A leucine on a surface helix, flanked by aspartates, lay at the heart of the site, offering a hydrophobic foothold in acidic surroundings. It belonged to the target, a sulfite oxidase-like oxidoreductase from Halorubraceae, against which variants of an 85-residue minibinder were compared. All structures were predicted, and every change in binding was a computational judgement of those structures rather than a measurement.

Target sequence: MDGVVFDGDDPNELRDAPTSFVIGSGGERRAVDAATCADGSTITCEYTIRCATGERTTASWTGIPVTDLLNIVDAPAETTHFRVESDDGYAICVPVADALDGVIAFERDGEQLRETRPYALRFLAGDIDGERLVKGIHRVDLLSLPADADPDRYETVTLDNPEYE

Starting binder sequence: SEEEGVRRLKDFAYSYAKLGTPEGKLASKVMLKLTHFYPKILAKNVDEFMKEFGKNAEKYLKGEISLQEFIKEAVNKINELKANN

The predicted pose of the binder on its target:
């Protein structure tokens, strides 16, 4: 029934939290709060981000591991891709194996993103260029794409948008 | 040490990449990504993790389980190791 339990009093609190996002898997959707997701499953990991300019920045990011998200939603056996979407519509879609060292972060170097940045959540992973590390996350999807599918098509549409095919 | 454990896990991962198949490269990537993310717990339990990982990797390489099923089993083993430490 519920995918993730926030240890708060009111489910509406999850919907209003700046660190919450929706995760979709197998046609179902759930709300997750990255900062308070069950039982202290958050982790701090160091990432060196390569920006489009070639600059590299190293920082420690704290958030919910992608590996825990896979367990929380009991990802289907046929899952192939991990898709992350910003509240501004920007999205990436990568093979699920490429996201296994990733986090949905709410903190950077011990400071909450929502207090220091114009966004509350960011996707971090190794070997993904900084311009693709989505900021302002509101939605994550675990997708089962056919072997001949082009993942890039899933980066240019909003899955709920009736205007995409 | 943690460094030695990580090196052993990386060497094990490289053995899958050397198979030269897409499945072998993916199995290698799964090990490398998990080792990067959980270096302390995996380095502490190298032999146990490699044994379980290898068992499931063989099933994956033979087409008996999907990539996601393989990943799920690897993550489940990590969670088991976390609970035991």
């Amino acid at each position: 029934m519920d995918g993730v339990v926030f240890d708060g009093d009111d489910p509406n609190e999850l919907r209003d939290a700046p660190t919450s996002f929706v995760i979709g898997s197998g046609g179902e959707r759930r709300a997750v709060d990255a900062a308070t997701c069950a039982d202290g499953s958050t982790i701090t990991c160091e990432y060196t981000i390569r920006c489009a300019t070639g600059e590299r920045t190293t920082a420690s990011w704290t958030g919910i591991p992608v590996t825990d998200l896979l367990n929380i939603v009991d990802a289907p056996a046929e899952t192939t891709h991990f898709r992350v979407e910003s509240d501004d519509g920007y999205a990436i879609c990568v093979p699920v194996a490429d996201a296994l060292d990733g986090v949905i972060a709410f903190e950077r170097d011990g400071e909450q993103l929502r207090e220091t940045r114009p966004y509350a959540l960011r996707f971090l992973a190794g070997d993904i260029d900084g311009e693709r590390l989505v900021k302002g996350i509101h939605r994550v999807d675990l997708l089962s794409l056919p072997a001949d599918a082009d993942p890039d098509r899933y980066e240019t549409v909003t899955l709920d948008n009736p205007e995409y095919e | 040490s943690e460094e030695e454990g990580v090196r052993r896990l990386k060497d094990f991962a490289y053995s899958y990449a050397k198979l030269g198949t897409p499945e072998g490269k993916l199995a290698s990537k799964v090990m490398l990504k998990l080792t990067h993310f959980y270096p302390k717990i995996l380095a502490k339990n190298v032999d146990e993790f490699m044994k379980e990982f290898g068992k499931n990797a063989e099933k994956y390489l033979k087409g008996e389980i999907s990539l996601q099923e393989f990943i799920k089993e690897a993550v489940n083993k990590i969670n088991e190791l976390k609970a035991n430490n």

That leucine, target L100, met binder V30 and K33 from helix 2 and I71 from helix 5. Helix 2 also faced target D98, D101, D127 and a patch of strand residues, while helix 5 ran past target T67 and the loop from D74 to T79. Each variant below carried one substitution in the parent, meaning the best design up to that point.

## Variant 1: F37→Y

F37→Y added a hydroxyl to a ring on binder helix 2 that had rested against target I43, C45, P65, D101, G102 and V103. The variant was predicted to lose a great deal of affinity, and the parent was retained.

No reliable pose emerged, so the tyrosine's contacts could not be assigned. The largely nonpolar patch may have had little room for a longer side chain, particularly one whose tip needs a hydrogen-bond partner.

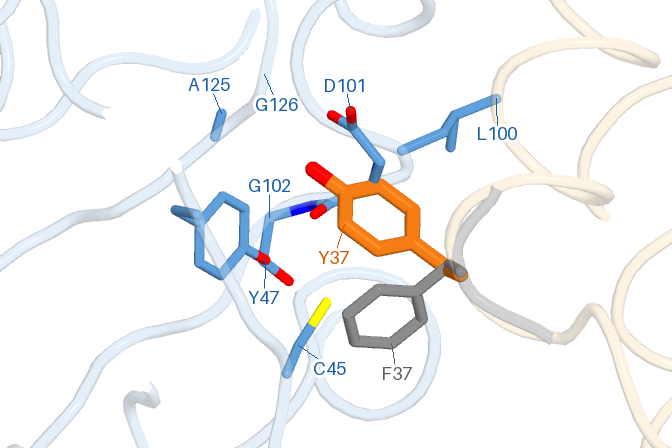
F37→Y, with the variant laid onto the parent's pose, showing the old side chain in gray, the new one in orange and target residues including C45, Y47, D101 and G102 in blue. Dashes in these pictures mark polar contacts in a single prediction; some don't hold up in repeat predictions, and the text doesn't count them.

## Variant 2: L34→F

Binder L34, on helix 2, had only grazed target T67 and L100. Once L34→F was introduced, the modelled interaction weakened sharply, and the substitution was set aside.

This variant could not be placed on the target with confidence. A light contact need not imply spare room, and the rigid ring may have crowded either the interface or the binder's own helices.

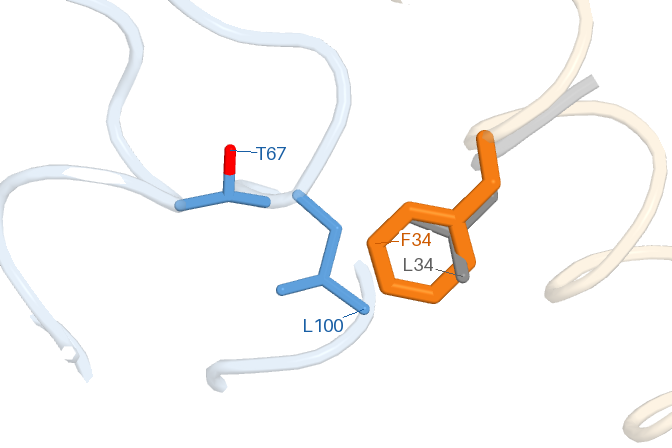
L34→F beside target T67 and L100.

## Variant 3: S66→T

S66→T added a methyl group in the binder loop before helix 5, where the serine had formed a hydrogen bond to the backbone of target A77. With this substitution, predicted binding improved greatly, and the variant became the parent.

T66 kept the hydrogen bond and also packed against target A77. Threonine offers a hydroxyl and a small nonpolar surface together, and its branching may also have steadied the loop in a shape suited to the bond.

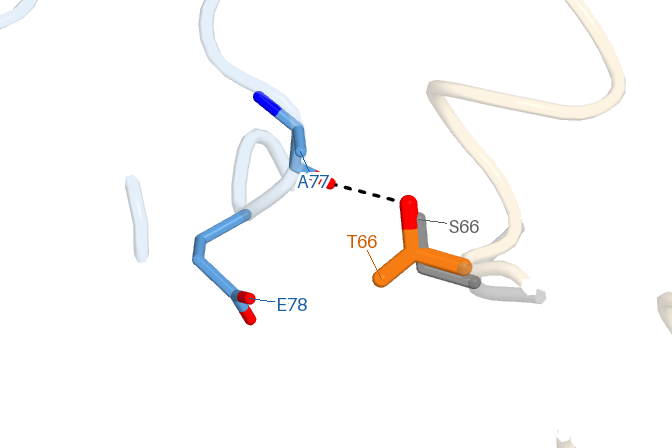
S66→T beside target A77 and E78.

## Variant 4: F37→W

F37→W enlarged the binder ring that, in the new parent, lay against target I43, C45, P65, D101 and V103. In terms of computed binding, it was a long step backward from the parent and was not carried forward.

As with tyrosine, there was no trustworthy pose to inspect. The two results together suggested that this patch could not accommodate a side chain larger than phenylalanine.

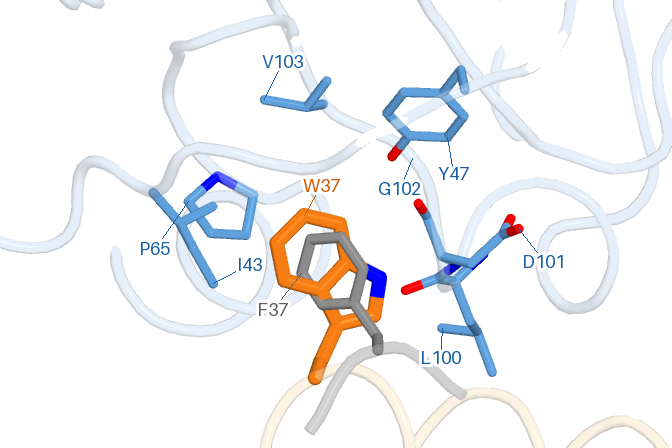
F37→W among target residues including I43, Y47, P65 and V103.

## Variant 5: K33→N

K33→N put a short, neutral amide on binder helix 2, replacing a lysine that had packed against target D101 and formed salt bridges with D101 and D127. The variant lost much of its predicted affinity, so the lysine stayed.

The binder adopted a different pose, in which N33 merely brushed target T67 and L70. Asparagine has neither the charge nor the reach to span the aspartates, and the shift suggested that those bridges had helped to position the whole binder.

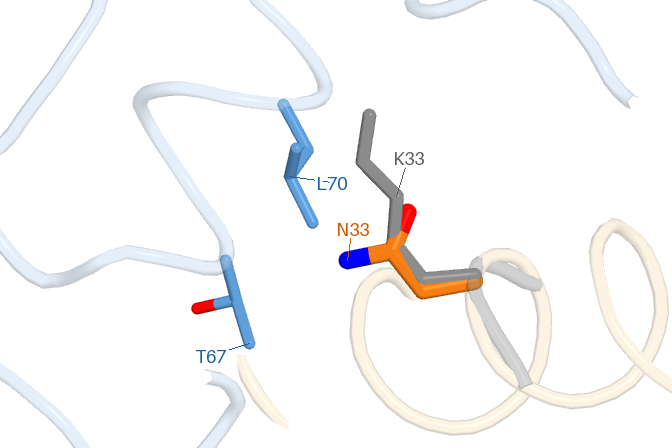
K33→N, with the parent binder laid onto the new pose, near target T67 and L70.

## Variant 6: N79→M

On binder helix 5, N79 had made only glancing contact with target N71. Once N79→M was introduced, the computed interaction became much weaker, and the parent stood.

M79 lay against target T67, D68 and N71, and new packing appeared between binder K33 and target D98, binder Y38 and target T67, and binder Q68 and target E78. However, binder T66 lost both its hydrogen bond and its packing with target A77, and binder Q68 left target A75. Seating the methionine probably shifted helix 5, sacrificing a loop contact worth more than the additions.

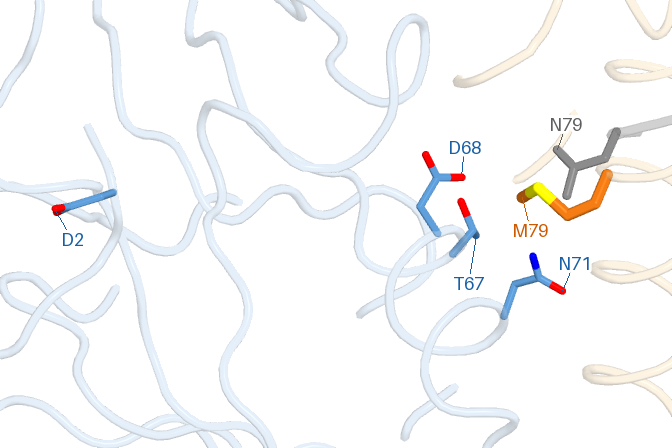
N79→M with target T67, D68 and N71.

## Variant 7: E69→K

E69→K reversed the charge of a residue near the start of binder helix 5 that had leaned on target A77. Here predicted binding suffered badly, and the glutamate was kept.

K69 still touched target A77, while binder Y38 gained packing on target T67 and binder Q68 exchanged target A75 for E78 and T80. Binder T66 again lost its hydrogen bond and packing with target A77. The damage therefore seemed indirect, arising from a rearrangement around the loop, even though a positive charge might seem to suit so acidic a target.

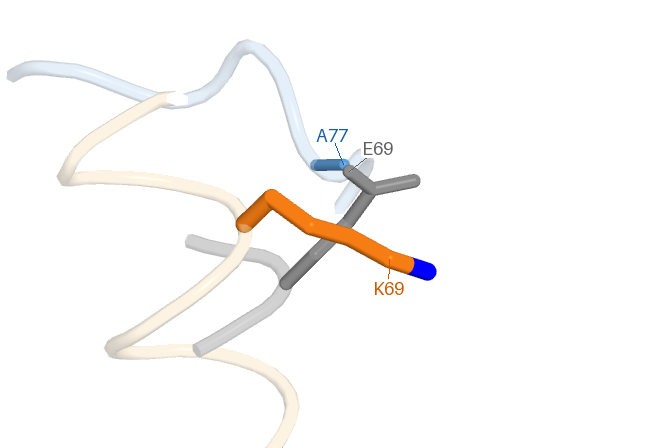
E69→K beside target A77.

## Variant 8: Q68→M

Q68→M exchanged an amide for a thioether on binder helix 5, where the glutamine had contacted target A75, A77 and T79. In terms of modelled binding, it was an improvement over the parent and was carried forward alongside S66→T.

M68 preserved those contacts and extended to target L70 and V96, while binder K72 gained a hydrogen bond to the backbone of target A75. A flexible, nonpolar side chain probably suited the hydrophobic recess beside the loop better than an amide, which is costly to remove from water.

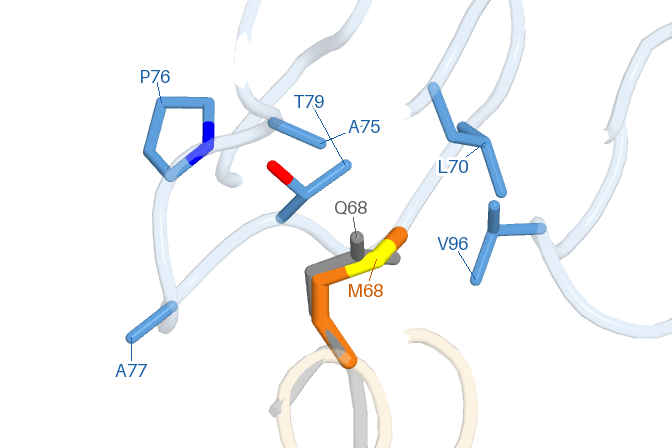
Q68→M among target L70, A75, P76, A77, T79 and V96.

## Variant 9: N79→H

N79→H placed an imidazole where the binder's asparagine had scarcely reached target N71. The variant kept roughly the same predicted affinity and did not replace the parent.

H79 formed hydrogen bonds with target D68 and N71, without the losses at the loop seen with methionine in the earlier parent. Surface hydrogen bonds compete with water, which may explain why these brought no net benefit.

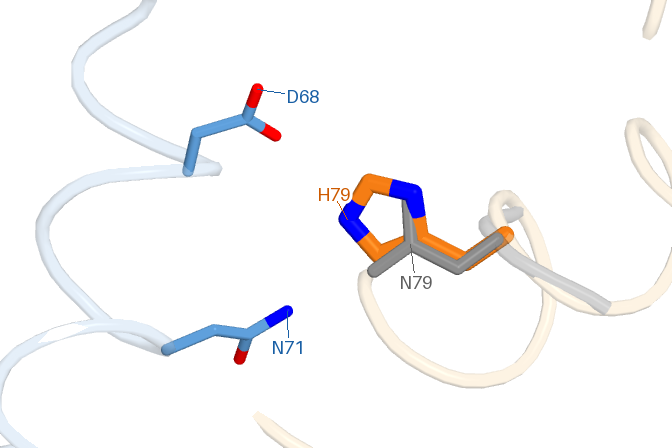
N79→H with target D68 and N71.

## Variant 10: K82→M

Binder K82, toward the end of helix 5, had no lasting contact with the target. Once K82→M was introduced, the modelled interaction persisted essentially unaltered, and the parent was retained.

M82 likewise found no steady partner. The position apparently lay too far toward the periphery for the change from charged to nonpolar to matter.

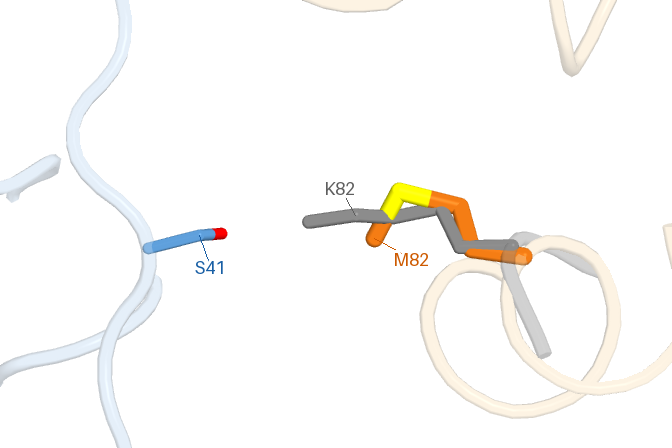
K82→M with target S41.

## Variant 11: F37→L

F37→L replaced the aromatic ring on binder helix 2, which had covered target I43, C45, P65, D101 and V103, with a smaller aliphatic group. With this exchange, computed binding improved, and the parent now carried F37→L/S66→T/Q68→M.

L37 held on to target I43, C45 and D101 but gave up P65 and V103. Its neighbour, binder H36, gained packing against target C45 and Y47 and a hydrogen bond to the backbone of E46. Leucine may have let helix 2 settle more comfortably against the strands, a reading consistent with the poor predictions for the bulkier tyrosine and tryptophan.

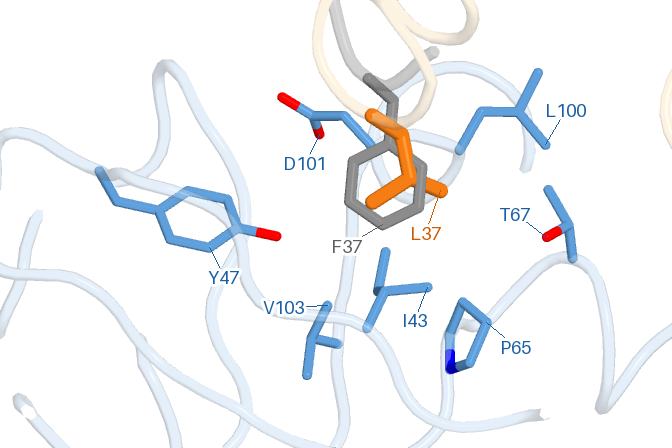
F37→L among target residues including I43, P65, D101 and V103.

## Variant 12: H36→N

H36→N shortened the helix 2 residue that had packed against target C45, Y47 and D101, with hydrogen bonds to D101 and the backbone of E46. In terms of predicted binding, it was neither a gain nor a loss relative to the parent, which kept its histidine.

N36 did no more than skim target C45. The contacts did not explain why so much could be surrendered so cheaply, and the result cautioned against crediting binder H36 for the benefit of F37→L.

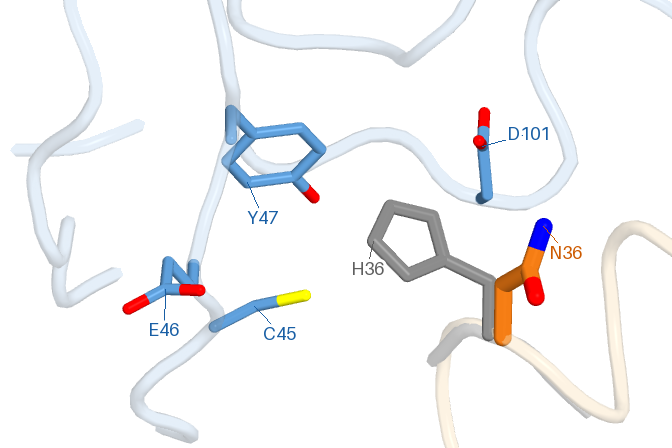
H36→N beside target C45, E46, Y47 and D101.

## Variant 13: K29→H

K29→H altered a lysine on binder helix 2 that had rested on target A97 and formed a salt bridge with D98. The variant's computed affinity stayed about level, and the substitution was not adopted.

H29 remained against target A97 and made a hydrogen bond to D98. Binder K33 meanwhile gained a hydrogen bond to the backbone of target D98 and lost its bridge to D127. These polar exchanges may have roughly cancelled, with the bridge to target D101 still in place.

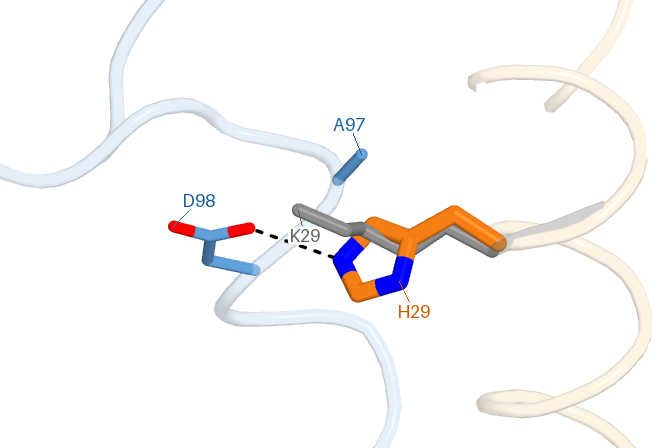
K29→H beside target A97 and D98.

## Variant 14: N79→H

In the parent that now included L37, binder N79 still lay only lightly against target N71. When N79→H was introduced into this background, the predicted interaction persisted at about the same strength, and the asparagine remained.

H79 again formed hydrogen bonds with target D68 and N71, and binder L34 gained packing on target L100. As before, the new bonds may simply have replaced those made with water.

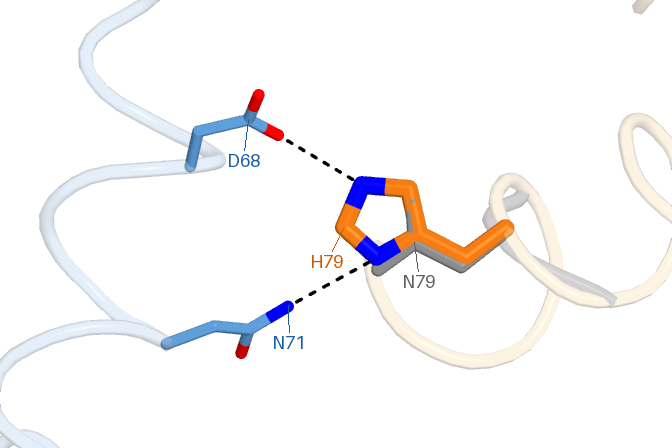
N79→H beside target D68 and N71.

## Variant 15: E52→F

E52→F replaced a charged side chain with an aromatic one on binder helix 4, at a position with no persistent target contact. Modelled binding was essentially unaffected, and the parent was kept.

F52 did not engage the target either. Added hydrophobic surface presumably offered nothing where there was no partner to bury it against.

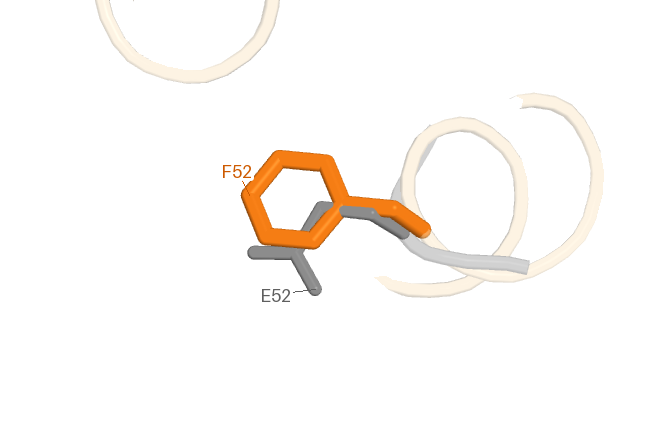
E52→F, with no target residue close enough to be drawn.

## The resulting design and the needs of the site

The best design overall was F37→L/S66→T/Q68→M. It was predicted to bind far better than the starting design, and its interface was modelled with confidence.

Final binder sequence: SEEEGVRRLKDFAYSYAKLGTPEGKLASKVMLKLTHLYPKILAKNVDEFMKEFGKNAEKYLKGEITLMEFIKEAVNKINELKANN

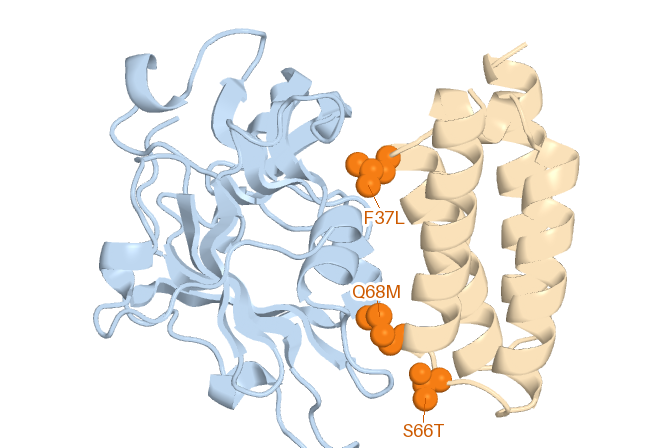
The whole final complex, with the target in pale blue, the binder in pale orange and the side chains of F37→L/S66→T/Q68→M as orange spheres.

The predictions favored a binder that held the target on both sides of L100, which was itself covered by binder V30, K33 and I71. On helix 2, position 33 called for a long, positive side chain directed at target D101 and D127, and position 37 for a modest hydrophobic one, with leucine the best tried against target I43 and C45. On the other side, the preferred binder residues were threonine at 66, bonded to the backbone of target A77, and methionine at 68, reaching target L70 and V96.

Binder positions 29, 36, 52 and 82 tolerated the substitutions tried, as did 79 with histidine, but none offered a predicted gain. The changes to avoid in the binder were larger rings at 37, phenylalanine at 34, a short neutral residue at 33, and lysine at 69 or methionine at 79, both of which added contacts elsewhere while parting binder T66 from target A77.